# Reshaping a Nanobody Against a Staphylococcal Esterase/Lipase

The target is an esterase/lipase from Staphylococcus aureus. Its binding site consists mainly of helices and neighboring loops, where aromatic and aliphatic side chains lie among charged ones. The binder is a nanobody of 120 residues, numbered sequentially rather than by an antibody scheme. All structures and outcomes here are computed predictions, unconfirmed by experiment.

Target sequence: MAKSLSDEPVYILGSSSGSIVAMHVLKDYPEVVKKIAFHEPPINTFLPDSTYWKDKNDDIVHQILTEGLEKGMKTFGETLNIAPIDAKMMSQPADTEEGRIEQYKRTMFWSKFEIRQYTHSDITLDDFTKYSDKITLLNGTDSRGSFPQDVNFYINKETGIPIVDIPGGHLGYIQKPEGFADVLLNMWG

Starting nanobody: EVQLAESGGGLVEPGGSLRLSCAASGRISSIGYMGWGRQAPGKQRELVATIFQSGIKDYVDSVKGRFTISRDNAKNTVYLQMNSLKPEDTAVYYCNAAFYDEYNPLSDSWGQGTQVTVSS

This is the structural model for those sequences.
């Protein structure tokens, strides 16, 4: 059994696929959560027409496995309306062969395991409303119109849980880390 | 301030079609979602259809399969194609948009409405 770092509840930030993991922590272990933030979660299981979005994700995974990573990632970016700043960062090849191999391994792991969380989670909107006082939704100022940002808009529209803007895009913690951290400190300080 | 201009309402026979449009203008940094609500005489306003910038669409059950919402993000304009219209669709239709401005991260606005009447 892993040793606890503290007996007190903790602050949790989930970003992208990590938001879905954070949602499950809140659902299953609410007593360990003091405050939690969901930064641009790409979950689609509770969206309107969720079967359509599941089929889109399944098609992307199938395309990666049968037609190659580059083509599948292009379809991914188009399907989810990924902001140019994020798409450029995601598509930059590493400078060395060793770096390109490592980048390939990370992306294949993500496509096999993390994308599937978008469509196979059992999270519902009721899971959010039970603990709404603990939740803040985070959207990047540079990623307007992306699918993960609109998921937070949908959650806000259905539940009233507030959205807070945070610097950068979907990868804002890399792009503008000081401003990103300042927002977290201000909202949880 | 944000202004929403609706058009396309009118009188139509049952089974007919109408296409509503709404353009958003004014002080907007970006628009999160756009949509349509309606209010029939003596009833409360209800949301009819919403479209998000990424293409997520939501409809009230009574119009699903008959109405189609679409969006031109470059023009900040939303459309509602209404087919197979029924007398119970008679209402004032209001454009709705949720937007970001410089001072409010999420705010919404409603237009003045356009009348749709379905009558034989």
């Amino acid at each position: 059994m892993a040793k606890s770092l503290s007996d007190e509840p903790v602050y949790i930030l989930g970003s992208s696929s990590g938001s879905i993991v954070a949602m499950h922590v809140l659902k299953d272990y609410p007593e360990v959560v003091k405050k939690i933030a969901f930064h641009e979660p790409p979950i689609n299981t509770f969206l309107p027409d969720s079967t359509y979005w599941k089929d889109k994700n399944d098609d992307i995974v199938h395309q990666i496995l049968t037609e190659g990573l580059e083509k599948g990632m292009k379809t991914f970016g188009e399907t989810l309306n990924i902001a140019p700043i994020d798409a450029k960062m995601m598509s930059q090849p590493a400078d060395t062969e060793e770096g390109r191999i490592e980048q390939y391994k990370r992306t294949m792991f993500w496509s096999k395991f993390e994308i599937r969380q978008y469509t196979h989670s059992d999270i519902t909107l009721d899971d959010f409303t039970k603990y709404s006082d603990k939740i803040t939704l985070l959207n990047g100022t540079d990623s307007r119109g992306s699918f993960p940002q609109d998921v937070n808009f949908y959650i806000n529209k259905e539940t009233g849980i507030p959205i807070v803007d945070i610097p950068g895009g979907h990868l804002g913690y890399i792009q503008k880390p000081e401003g990103f951290a300042d927002v977290l400190l201000n909202m949880w300080g | 301030e944000v202004q929403l201009a609706e058009s396309g309402g009118g009188l139509v026979e049952p089974g007919g079609s109408l296409r509503l449009s709404c353009a958003a203008s004014g002080r907007i940094s970006s628009i999160g979602y756009m949509g349509w609500g309606r209010q029939a005489p003596g009833k409360q306003r209800e949301l009819v259809a919403t479209i998000f910038q990424s293409g997520i669409k939501d409809y009230v059950d009574s119009v699903k399969g008959r109405f189609t919402i679409s969006r031109d993000n470059a023009k900040n304009t939303v459309y509602l194609q209404m087919n197979s219209l029924k007398p119970e669709d008679t209402a004032v239709y209001y454009c709705n948009a949720a937007f970001y401005d410089e001072y409010n991260p999420l705010s919404d606005s409603w237009g003045q409405g356009t009348q749709v009447t379905v009558s034989s």

Each trial made one replacement in the running best, initially the starting nanobody, and was compared with it.

## 1. F52D

This replacement put aspartate in place of the binder's Phe52, in CDR2, which rested against the target's Asp150, Phe153 and Tyr154. Predicted binding was much weaker, and the complex could not be modelled reliably. Removing the ring and bringing a negative charge near Asp150 probably both hurt.

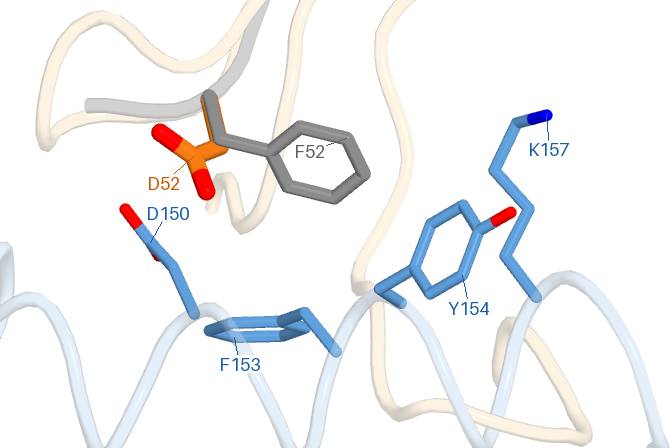
F52D, overlaid on the earlier pose, with the old side chain gray, the new one orange and target Asp150, Phe153, Tyr154 and Lys157 blue. These views use one predicted model apiece and draw its polar contacts as dashes; the text goes by what most predictions agree on, which may be fewer bonds.

## 2. S54D

The binder's Ser54, also in CDR2, touched target Phe147 and hydrogen-bonded to target Asp150 through both backbone and side chain. With aspartate there, predicted affinity fell sharply. No dependable binding arrangement emerged, plausibly because the new carboxylate would crowd and repel Asp150.

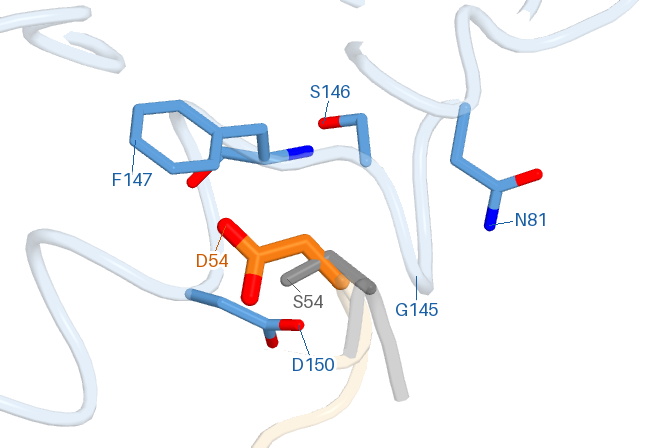
S54D, overlaid on the earlier pose, near target Gly145, Phe147 and Asp150.

## 3. I56E

Glutamate replaced the binder's Ile56, a CDR2 residue nestled among target Leu47, Pro48, Trp53, Phe147 and Asp150. The variant was a far poorer predicted binder, with an uncertain placement. A largely hydrophobic patch bordered by an acid is likely a costly place to bury negative charge.

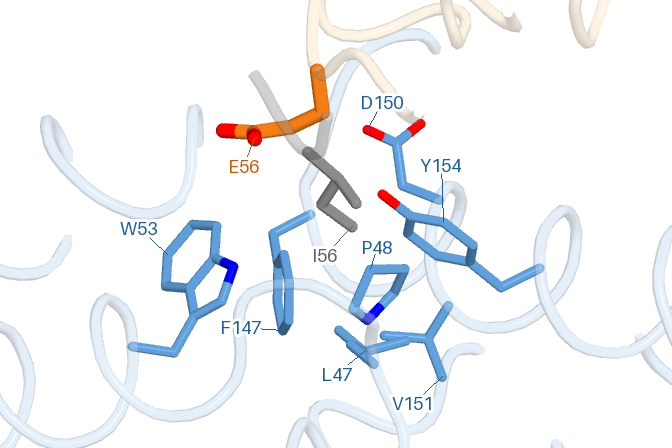
I56E amid target Leu47, Pro48, Trp53, Phe147 and Asp150.

## 4. Y33F

In CDR1, the binder's Tyr33 lay against target Lys157. Removing its hydroxyl was predicted to be tolerated, with no clear gain, so the running best stayed. Phe33 kept the Lys157 contact and also reached target Phe153, suggesting that the hydroxyl contributed little.

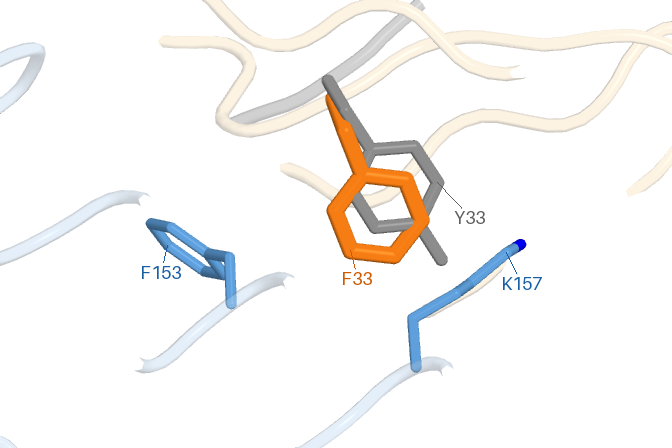
Y33F beside target Phe153 and Lys157.

## 5. F52R

Arginine took the place of the binder's Phe52 ring, which met target Asp150, Phe153 and Tyr154. Predicted binding became far weaker, and no trustworthy pose was found. Arginine could in principle pair with Asp150, but a long, charged chain apparently could not substitute for the ring's fit.

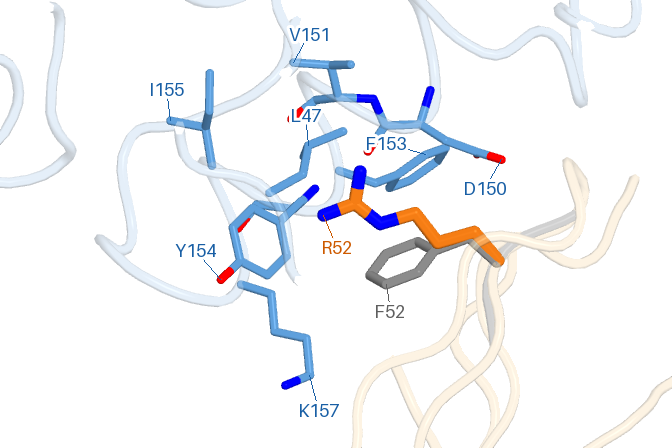
F52R, overlaid on the earlier pose, near target Asp150, Phe153, Tyr154 and Lys157.

## 6. I56P

Proline replaced the binder's Ile56, which spanned target Leu47, Pro48, Trp53, Phe147 and Asp150. Predicted affinity fell. Pro56 retained only Leu47 and Trp53, and binder Ser54 sat less snugly against Asp150. Proline is nonpolar, but it restricts the backbone and lacks an amide hydrogen, so it may have disturbed the loop.

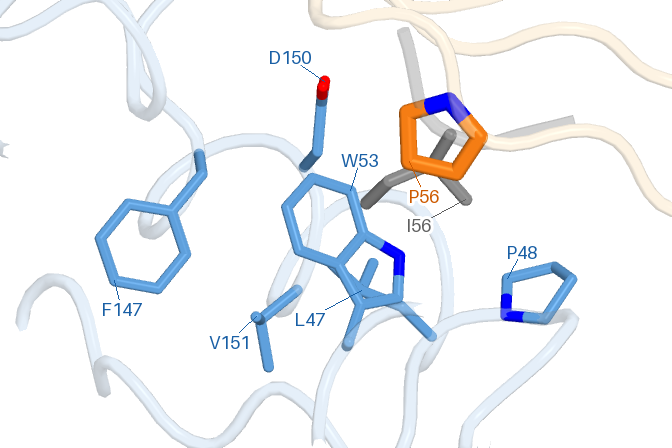
I56P among target Leu47, Pro48, Trp53, Phe147 and Asp150.

## 7. F52E

The binder's Phe52, seated on target Asp150, Phe153 and Tyr154, became glutamate. This was predicted to be damaging. Glu52 lost the aromatic partners and placed its charge close to Asp150, while binder Tyr33 and Thr50 parted from target Lys157. New backbone hydrogen bonds, from binder Ser54 to target Gly145 and binder Lys57 to target Asp49, apparently did not offset the lost packing and likely repulsion.

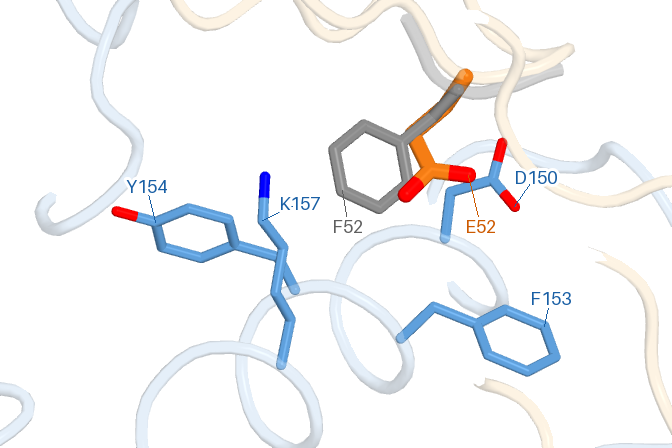
F52E beside target Asp150, Phe153, Tyr154 and Lys157.

## 8. S54K

Lysine was substituted for the binder's Ser54, which adjoined target Phe147 and hydrogen-bonded to target Asp150. The result was a much poorer predicted binder whose position remained unresolved. Since both a negative and a positive side chain fared badly here, limited room may matter more than the sign of the charge.

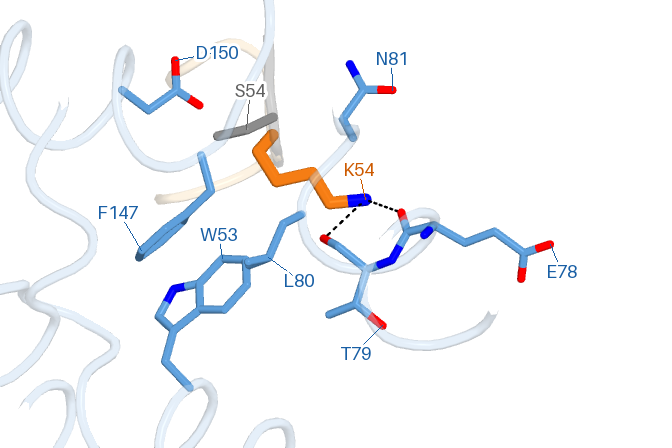
S54K near target Trp53, Leu80, Asn81, Phe147 and Asp150.

## 9. S54A

Alanine removed the hydroxyl of the binder's Ser54, which bonded to target Asp150 beside target Phe147. Predicted binding was stronger, and S54A was carried forward in the new running best.

Ala54 gave up the side-chain hydrogen bond but kept the backbone bond to Asp150 and contact with both residues. Binder Gln53 gained a hydrogen bond to the backbone of target Gly145. A small methyl group probably suits this tight spot, where serine's bond may not have repaid the cost of shedding water from its hydroxyl.

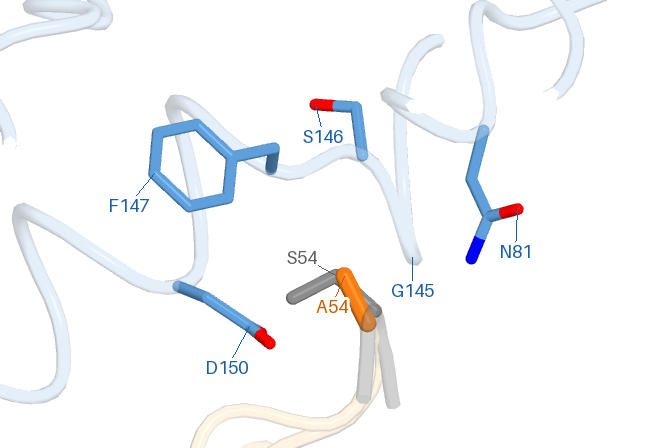
S54A next to target Gly145, Phe147 and Asp150.

## 10. L106P

In CDR3 of the running best, Leu106 touched target Phe153. Changing it to proline left predicted affinity about level, and the replacement was not kept. Pro106 still met Phe153. Elsewhere, gains such as binder Ile56 reaching target Val151 came with losses such as binder Thr50 leaving target Lys157. Either nonpolar side chain seemed adequate here.

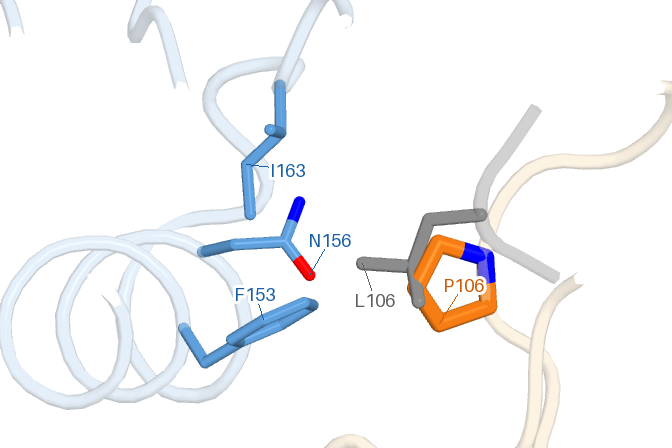
L106P near target Phe153, Asn156 and Ile163.

## 11. I56T

Threonine replaced the binder's Ile56 in its niche of target Leu47, Pro48, Trp53, Phe147 and Asp150. The variant was an equally good predicted binder, and the running best was unchanged.

Thr56 lost the hydrophobic contacts, and binder Ala54 lost touch with Phe147, but the threonine hydrogen-bonded to Asp150 through its backbone and side chain. Those bonds may have balanced the losses. Like isoleucine, threonine is uncharged and branches near the backbone, which may also preserve the loop's shape.

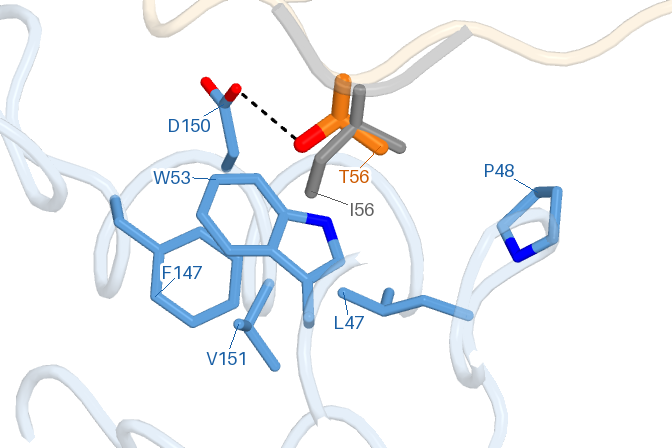
I56T with target Leu47, Trp53, Phe147 and Asp150.

## 12. A98I

The binder's Ala98, in CDR3, had no consistent contact with the target. Enlarging it to isoleucine was predicted to be advantageous, so A98I joined S54A in the running best.

Ile98 only grazed target Phe153, but binder Asp58 formed a salt bridge with target Lys157. Meanwhile, binder Gln53 lost its bond to target Gly145, Ala54 packed less closely against target Asp150, and Tyr100 left target Asp165. The benefit may have been indirect, with the extra bulk adjusting how the nanobody sat.

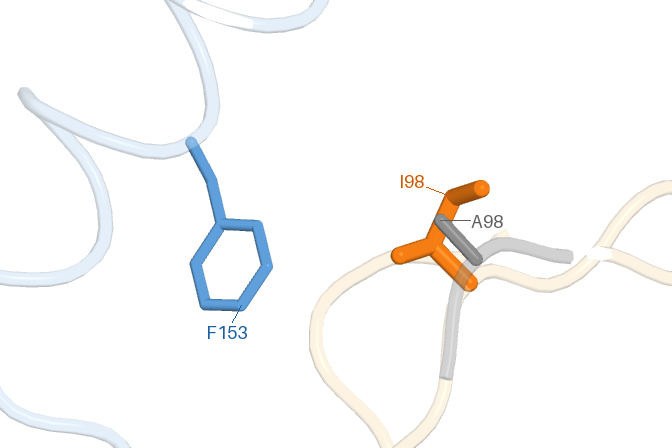
A98I near target Phe153.

## 13. S29L

Leucine replaced the binder's Ser29, a CDR1 residue with no lasting target contact. Predicted affinity dropped. Leu29 found no partner either, and binder Tyr100 lost its hydrogen bond to target Arg144, although binder Ile56 reached target Val151. That lost bond may have mattered, but the contacts do not explain how leucine disturbed it.

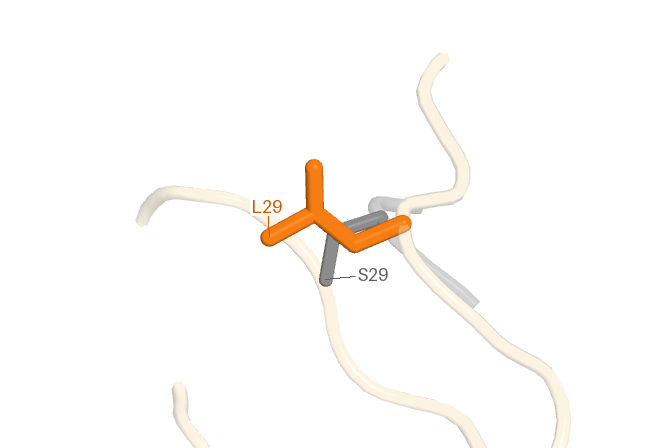
S29L, with no target residue near enough to be drawn.

## 14. I56R

The binder's Ile56, surrounded by target Leu47, Pro48, Trp53, Phe147 and Asp150, was exchanged for arginine. The replacement was predicted to be severely damaging, and no convincing complex resulted. Taken with glutamate, this suggests that the niche rejects long, charged side chains of either sign.

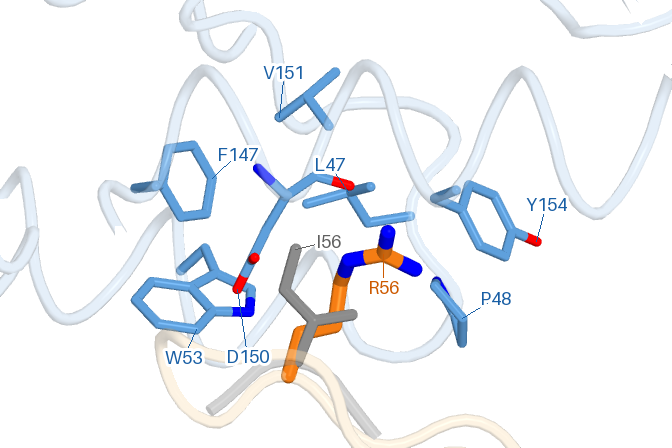
I56R, overlaid on the earlier pose, among target Leu47, Pro48, Trp53, Phe147 and Asp150.

## 15. Y100F

This replacement removed the hydroxyl from the binder's Tyr100, in CDR3, which leaned on target Arg144 and Phe153 and hydrogen-bonded to Arg144. Predicted binding was weaker. Phe100 touched both residues but could not make the bond. Unlike the hydroxyl of binder Tyr33, this one had a partner and probably helped anchor the loop.

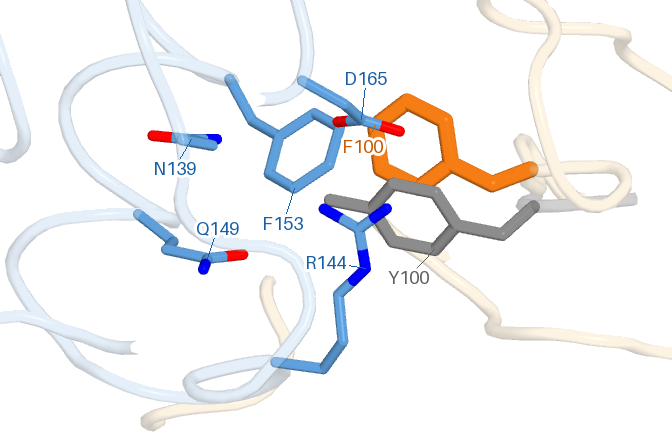
Y100F beside target Arg144, Phe153 and Asp165.

## 16. F52W

Tryptophan put a larger ring in place of the binder's Phe52, against target Asp150, Phe153 and Tyr154. Predicted affinity fell steeply. Trp52 kept Asp150 and Tyr154 but traded Phe153 for target Lys157. Binder Thr50 lost contact with that lysine, and both the Asp58 salt bridge to it and the Tyr100 bond to target Arg144 disappeared. The extra bulk likely displaced its neighbors, so aromatic character alone was not enough.

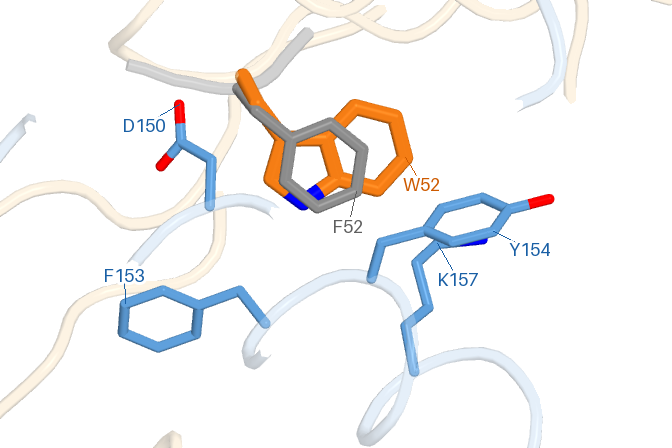
F52W against target Asp150, Phe153, Tyr154 and Lys157.

## What this target wants from a binder

The best design overall carried S54A+A98I. It was a far better predicted binder than the starting nanobody, with a moderately confident modelled interface.

Final nanobody: EVQLAESGGGLVEPGGSLRLSCAASGRISSIGYMGWGRQAPGKQRELVATIFQAGIKDYVDSVKGRFTISRDNAKNTVYLQMNSLKPEDTAVYYCNAIFYDEYNPLSDSWGQGTQVTVSS

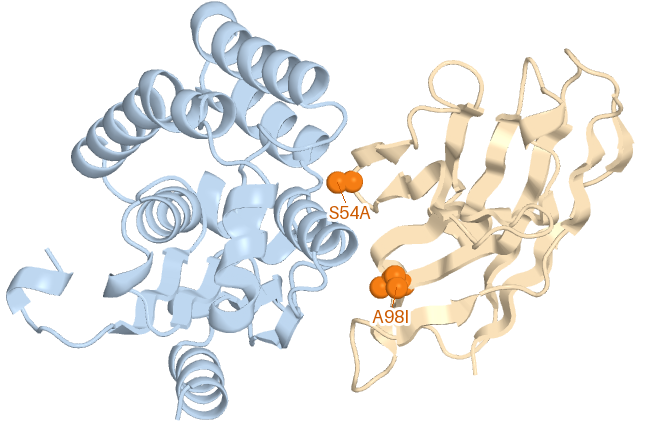
The final complex, with the target pale blue, the binder pale orange and the changed side chains, Ala54 and Ile98, as orange spheres.

The predictions favor an interface centered on CDR2, around target Asp150. Binder position 52 preferred phenylalanine, fitted against target Phe153 and Tyr154. Position 54 preferred a very small side chain, best of all alanine, leaving the backbones of residues 53 and 54 to bond with Asp150. Position 56 suited an uncharged, branched residue: isoleucine for the hydrophobic patch around target Trp53, or threonine for bonding to Asp150.

Around this core, the predictions favor tyrosine at binder position 100 for its bond to target Arg144, and isoleucine at 98, which came with the salt bridge from binder Asp58 to target Lys157. Position 33 accepted tyrosine or phenylalanine, and position 106 leucine or proline.

The predictions argue against charged side chains at binder positions 52, 54 and 56, even positive ones that might seem to complement Asp150. They also disfavor tryptophan at 52, proline at 56, leucine at 29 and removal of the Tyr100 hydroxyl.